# Substitutions in a minibinder directed at a RidA family protein

The target was a RidA family protein from Chloroflexota, or possibly one domain of it, with the sequence: MKYEKYSTNTTWEELAGFSRAVKVNNTVYTSGTTVTEIDLKNGITSVKAQSLRCLEIIESALKSFNATKEDIIYTRIYIDDDNDWEQAAMSHKSFFGNLCPANTLVKAGIIGDGLKVEIEAIAVIGD

The starting design was a minibinder of 89 residues: NEAIRRLRELAEFARKNSAPSSEEAIVRAYSYFSQPDEEGGQALRAFLENPGDEKKFQKVRELTAKLSPEEKGAFAQFLDNLIAELESQ

Backbone model:
Amino acid sequence: MKYEKYSTNTTWEELAGFSRAVKVNNTVYTSGTTVTEIDLKNGITSVKAQSLRCLEIIESALKSFNATKEDIIYTRIYIDDDNDWEQAAMSHKSFFGNLCPANTLVKAGIIGDGLKVEIEAIAVIGD
Amino acid sequence: NEAIRRLRELAEFARKNSAPSSEEAIVRAYSYFSQPDEEGGQALRAFLENPGDEKKFQKVRELTAKLSPEEKGAFAQFLDNLIAELESQ
């Protein structure tokens, strides 16, 4: 099976053996995405800020395959604290507007101090 | 050093017409200057790779001038943090 890979060249991608995103045919899968330690230091700390930043990172990765947010058909949002569900959902709505991709929002432990949100996405590029 | 001096100059420039930043402005400014697909990120990286190149510094300054007041405030804070990181090396 042939597929294209996109990497942001982080040490963690090399150590754990993963790509930021991969494309098979017209479908792009992103890895689970959190904000970085540098993001946190720059004040991107709230659930809202982390959610929006994750989605912008995902959108940037999709651009490497000529895909856009309009091509995103599915998102999965992991939140560390289930009390944060409304802020995560509202942030997702703010980013996508009326595009309304399929979504899973679920509580799960997120690896890393200060990380409140992790997001993954699937995009399908039209013909 | 030369990079840090120019970054301080840029932070002062950004702060001059800035306003308190919303969370959206913080995320947008940070993404714009850190992502490889954004003109801001490309320009800042190019400057940092060759801090003596006046054209590259002026490009970053030009893009900074186009930011909204809230984004200017966020970018100034980003630059302060970048300077602190560079000084700790």

The site considered here was largely helical. It comprised target residues I38, D39, K41 and N42 and a helical stretch from K48 to S64, together with Y6 on a strand and T8, I44 and S46 in loops. All structures and binding effects described below were predicted by computation, and none was measured. The starting design could not be placed on the target with confidence, and it served as the first best design so far.

## The binder's helices and the loop after helix 2

With E23->G and I26->Q in place, the binder was predicted to underperform the starting design. Both positions lay in helix 2, where glycine would add flexibility and glutamine would replace a hydrophobic side chain with a polar one. Neither design had a reliable pose, so the loss could not be traced to contacts. The mutant was set aside.

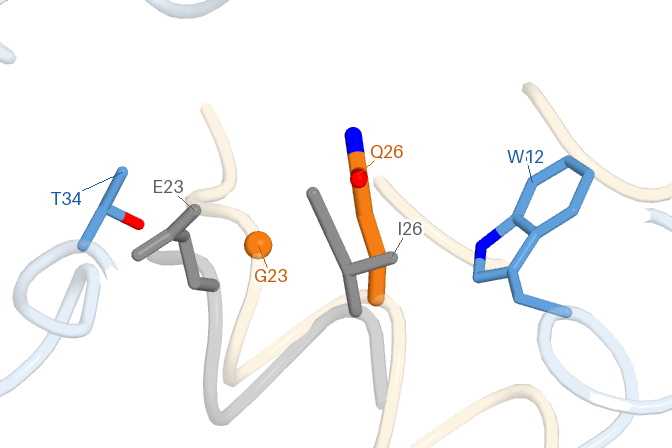
E23->G and I26->Q are shown near target W12 and T34, with the old binder laid onto the new pose, old side chains in gray, new ones in orange and target residues in blue. Each close-up shows one of several predicted models, with close polar atoms joined by dashes; the discussion ignores those that don't recur across predictions.

A mutant combining E24->N, E38->D and F78->R was compared with the starting design, and its predicted binding was judged worse. It removed a charge from helix 2, shortened an acidic loop residue and replaced an aromatic ring in helix 5 with a cation. Its placement remained uncertain, no single substitution could be blamed, and none was kept.

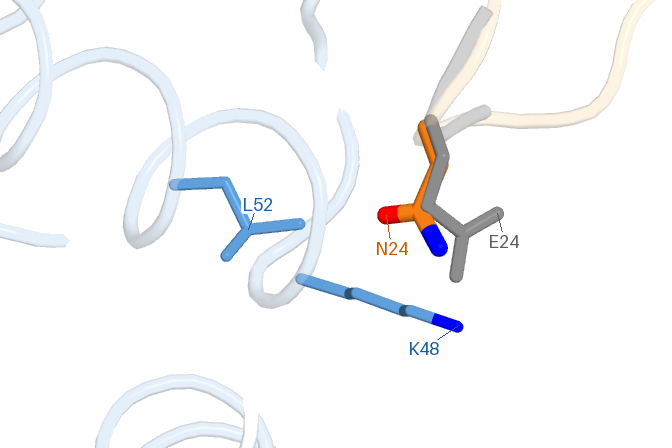
E24->N is shown with target K48 and L52.

The substitution E12->A left predicted binding about as it was. It exchanged an acid in helix 1 for a small residue well suited to helices, but produced no dependable binding mode. The starting design was retained.

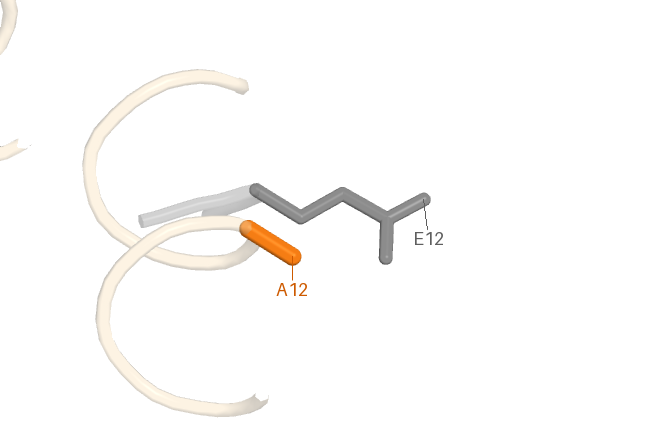
E12->A is shown with no target residue close enough to be drawn.

With V27->I, Y30->F and F78->E, the modelled complex seemed more loosely bound. The helix 2 substitutions were conservative, adding a carbon and removing a hydroxyl, whereas the helix 5 substitution replaced a ring with an acid. Both mutants lacking F78 had now fared worse, but each carried other changes and neither offered trustworthy contacts. This one too was discarded.

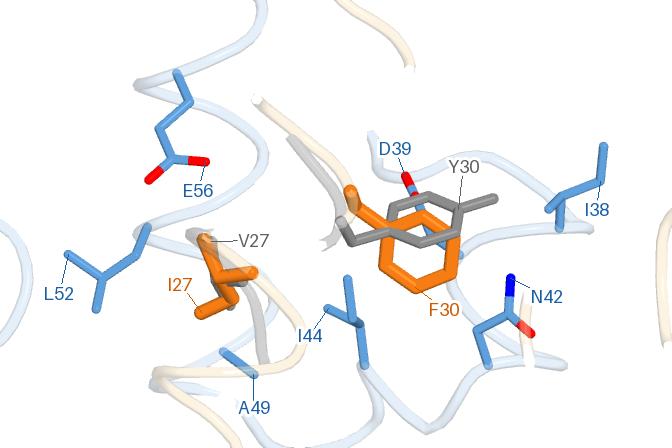
Y30->F and V27->I are shown with target residues including D39, N42, I44, A49 and L52.

Engineering D37->E and E38->D into the binder was predicted to give the target a far tighter partner. The exchange of neighbouring loop acids preserved net charge, yet a well-defined pose now emerged. Binder E37 hydrogen-bonded to target Y6 and lay against Y6, S60 and K63, while binder D38 formed a salt bridge with target K63. The placement of the carboxylates plausibly mattered, although the two substitutions were not separated here. This mutant became the best design so far.

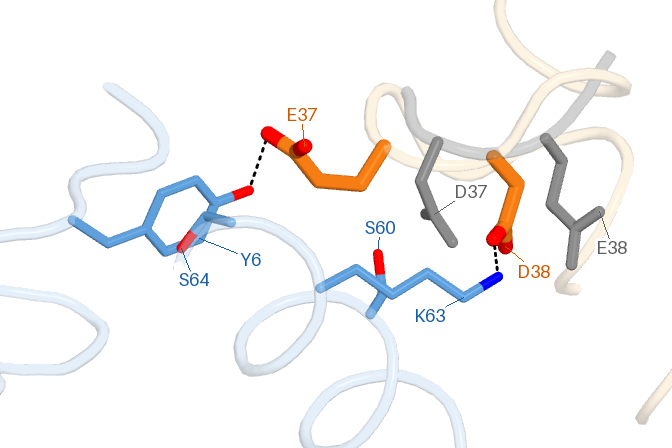
D37->E and E38->D are shown with target Y6, S60, K63 and S64.

## Helix 2 and the target surface around R53

With E23->R in place, the binder was predicted to fall far short of the best design so far. Binder E23 had hydrogen-bonded to target S46 and rested against K48 and A49, and with arginine the pose was no longer dependable. Losing the hydrogen-bond acceptor and bringing a positive charge near target K48 were both plausible causes. E23 was retained.

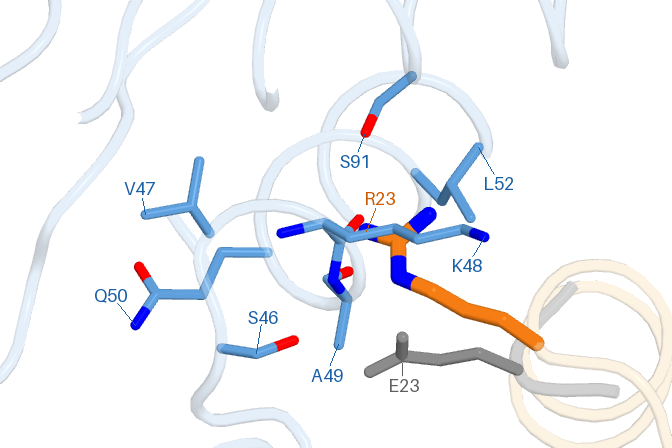
E23->R is shown laid onto the earlier design's pose, with target residues including S46, K48 and A49.

The mutant carrying V27->T and Y30->L was judged far worse in predicted binding. Binder V27 had nestled against target A49, L52 and R53, while Y30 had hydrogen-bonded to target D39 and touched D39, N42, I44 and R53. The mutant could not be positioned reliably and was dropped. Threonine may have been too polar for the valine's largely hydrophobic surroundings, but its effect could not be separated from that of the leucine.

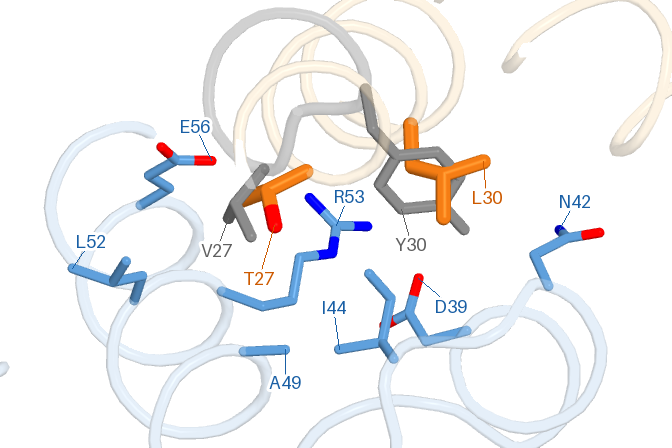
Y30->L and V27->T are shown with target D39, N42, I44, A49, L52, R53 and E56.

Together, V27->M, Q35->K and D38->E greatly weakened predicted binding. Binder Q35, in the loop, had hydrogen-bonded to target R53 and the backbone of I57 and had lain against S60. Lysine there might have been repelled by R53, and methionine might have crowded the space that suited V27. The third substitution lengthened the acid that had paired with target K63. No credible pose remained to distinguish these effects, and the mutant was not pursued.

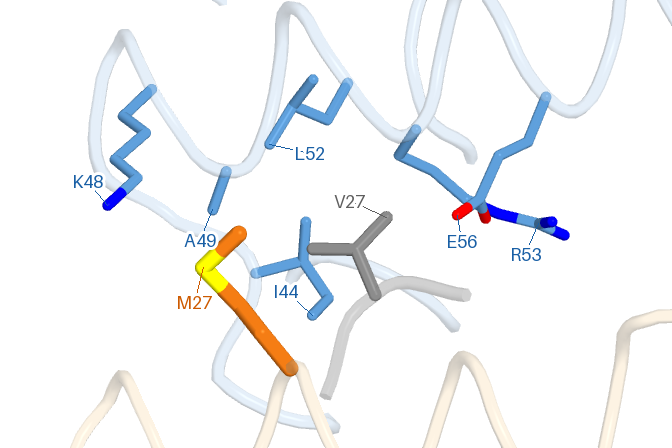
V27->M is shown with target I44, K48, A49, L52, R53 and E56.

With Y30->P, the modelled complex seemed far more loosely bound. The tyrosine's contacts with target D39, N42, I44 and R53 gave way to an uncertain placement. Proline lacks the backbone amide hydrogen needed within a helix, so distortion of helix 2 was a likely cause, and the result said little about the need for tyrosine itself. The substitution was not kept.

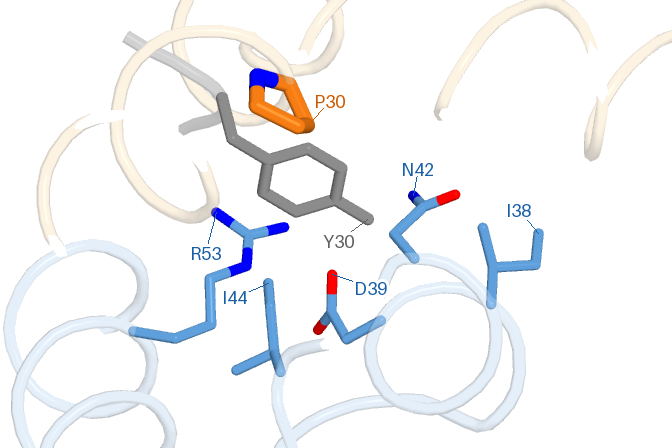
Y30->P is shown with target I38, D39, N42, I44 and R53.

## The loop and its polar neighbours

Introducing Q35->E was predicted to give the target a tighter partner. The glutamine's hydrogen bond to target R53 became a salt bridge, and although the bond to the backbone of I57 was lost, the glutamate lay against I57 and S60. Binder D38 also gained a hydrogen bond to target S60. Because the two side chains are nearly the same size, the improvement probably came from matching the arginine's charge. This mutant became the best design so far.

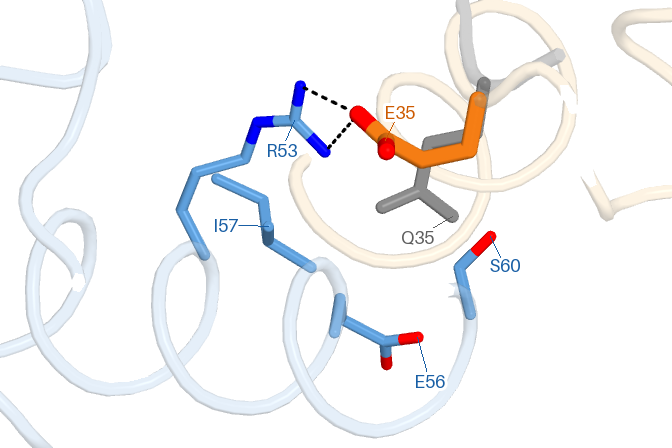
Q35->E is shown with target R53, E56, I57 and S60.

With E35->D and E37->H in place, the binder was predicted to underperform the best design so far by a wide margin. Binder D35 hydrogen-bonded to target S60 but no longer paired with R53, suggesting that aspartate was too short. Binder H37 lost the hydrogen bond to target Y6, instead bonding to S64 and touching K63. Elsewhere, binder N81 gained a hydrogen bond to target N42, while binder E23 left target A49 and binder D38 lost its bond to target S60. Either substitution could have driven the decline, and both were rejected.

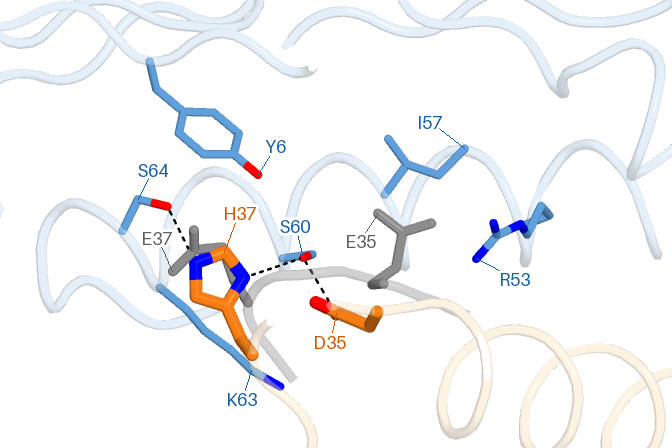
E37->H and E35->D are shown with target Y6, R53, I57, S60, K63 and S64.

The mutant combining Y30->F, S31->E and D38->N was judged far worse in predicted binding. Binder S31 had hydrogen-bonded to target R53 and sat against E56, so glutamate there would have brought like charges together. Phenylalanine lacked the hydroxyl that had bonded to target D39, and asparagine could not form the salt bridge with target K63. The pose became unreliable, leaving the individual contributions unresolved, and the mutant was abandoned.

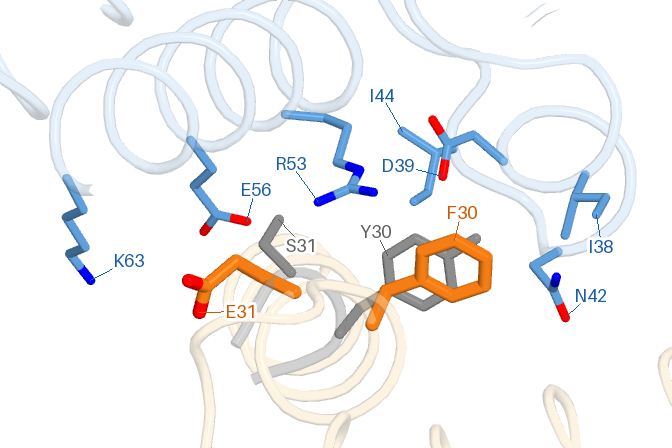
Y30->F and S31->E are shown with target residues including D39, N42, R53 and E56.

The substitution R28->F weakened predicted binding. Both arginine and phenylalanine at this helix 2 position only grazed target E56, so the local contacts did not explain the result. Further away, binder Y30 lost its hydrogen bond and packing with target D39, and binder E23 left target A49. Binder E37 gained contact with target K63, and binder N81 bonded to target N42. The ring may have shifted the binder's seating indirectly, and R28 was kept.

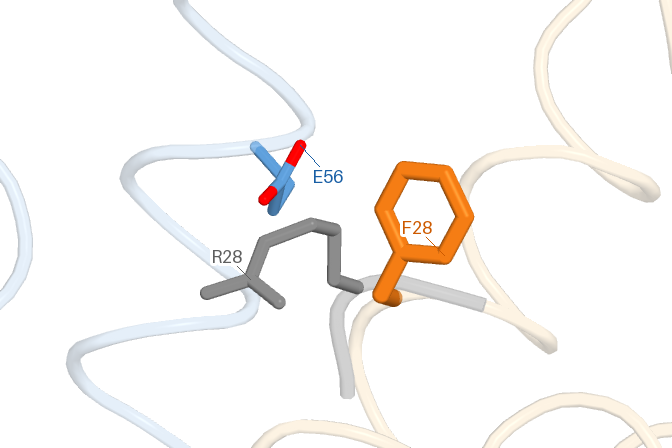
R28->F is shown with target E56.

## Helix 2, the loop and helix 5

With Y30->I, E37->N and N81->Y, the modelled complex seemed more tightly bound. Binder I30 gave up the contacts with target D39 and R53 but stayed against N42 and I44, and binder I26 and V27 now also reached target I44. Binder N37 kept the hydrogen bond to target Y6, added bonds to S64 and the backbone of S60, and lay against K63, consistent with an amide's ability both to donate and to accept. In helix 5, N81 had only brushed target N42, whereas Y81 covered target I38, K41 and N42.

These gains came with the loss of binder E23's packing against target K48 and A49 and of binder D38's bond to target S60. No substitution could be credited alone, but neither the tyrosine at 30 nor the charge at 37 was indispensable in this combination. All three were carried forward in the new best design so far.

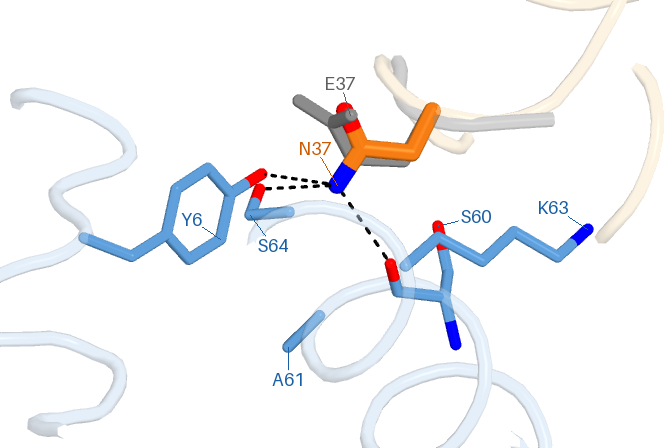
E37->N is shown with target Y6, S60, A61, K63 and S64.

Engineering S31->D into this binder was predicted to give the target a far looser partner. The serine had hydrogen-bonded to target R53 while fitting against R53 and E56, and the mutant had no convincing pose. Although an acid might have attracted R53, repulsion from E56 or crowding probably prevailed, in keeping with the earlier mutant containing S31->E. Serine was retained.

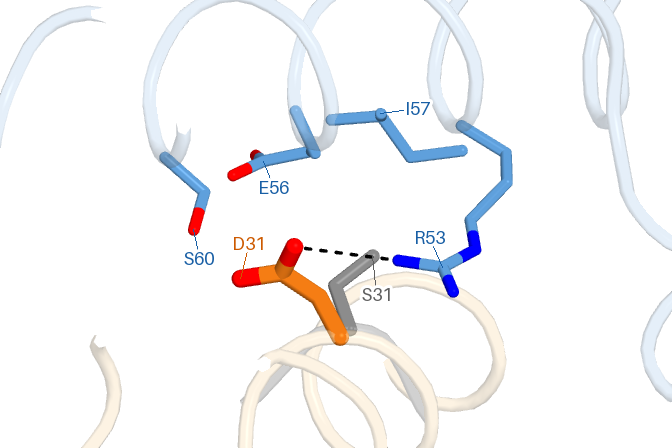
S31->D is shown with target R53, E56, I57 and S60.

With D38->E in place, the binder was predicted roughly to match the best design so far. The glutamate preserved the salt bridge with target K63, packed against S60 and K63, and hydrogen-bonded to S60. Binder V27 and S31 also gained a packing contact and a hydrogen bond, respectively, with target E56. These additions brought no evident advantage, suggesting that either acid sufficed in this background, and D38 stayed.

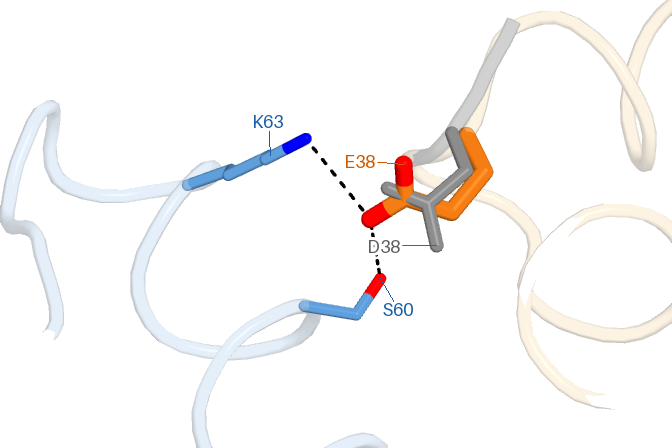
D38->E is shown with target S60 and K63.

The R28->I mutant was judged about equivalent in predicted binding. The arginine's marginal contact with target E56 disappeared, and isoleucine made no lasting contact of its own. Positive charge therefore seemed dispensable here, so its loss was an unlikely explanation for the earlier phenylalanine result. The substitution was not adopted.

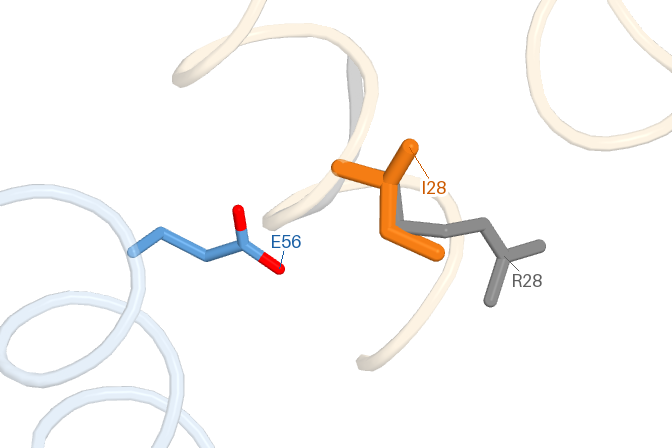
R28->I is shown with target E56.

## The interface as a whole

The best design overall differed from the start by Y30->I, Q35->E, D37->N, E38->D and N81->Y. It had a confidently modelled interface and was predicted to bind far better than the starting design.

Its sequence was: NEAIRRLRELAEFARKNSAPSSEEAIVRAISYFSEPNDEGGQALRAFLENPGDEKKFQKVRELTAKLSPEEKGAFAQFLDYLIAELESQ

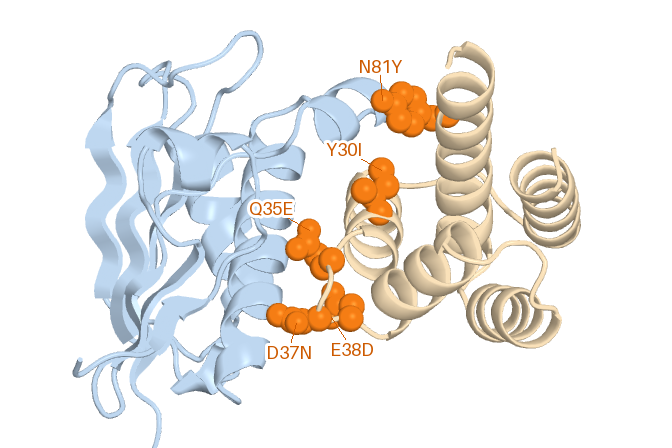
The final complex is shown with the target in pale blue, the binder in pale orange and the side chains that differ from the start as orange spheres.

The predictions favoured a binder that met the target's basic residues with well-placed acids. Glutamate at binder position 35 reached target R53, either aspartate or glutamate at 38 paired with target K63, and E24 paired with target K48 beside the hydrogen bond from binder E23 to target S46. Binder position 37 suited a polar side chain able to bond to target Y6, with asparagine also engaging S60 and S64. Position 31 favoured a small, neutral serine between target R53 and E56.

The favoured packing came from binder I26, V27 and I30 around target I44, with V27 extending to A49, L52 and R53. In helix 5, binder F78 lay against target N42 and Y81 against target I38, K41 and N42. None of these nonpolar or aromatic residues was shown to help in isolation.

Single substitutions in the binder argued against arginine at 23, phenylalanine at 28, proline at 30 and aspartate at 31. More tentatively, the combined mutants disfavoured threonine or methionine at 27, lysine or aspartate at 35, histidine at 37, loss of the charge at 38 and a charged residue at 78.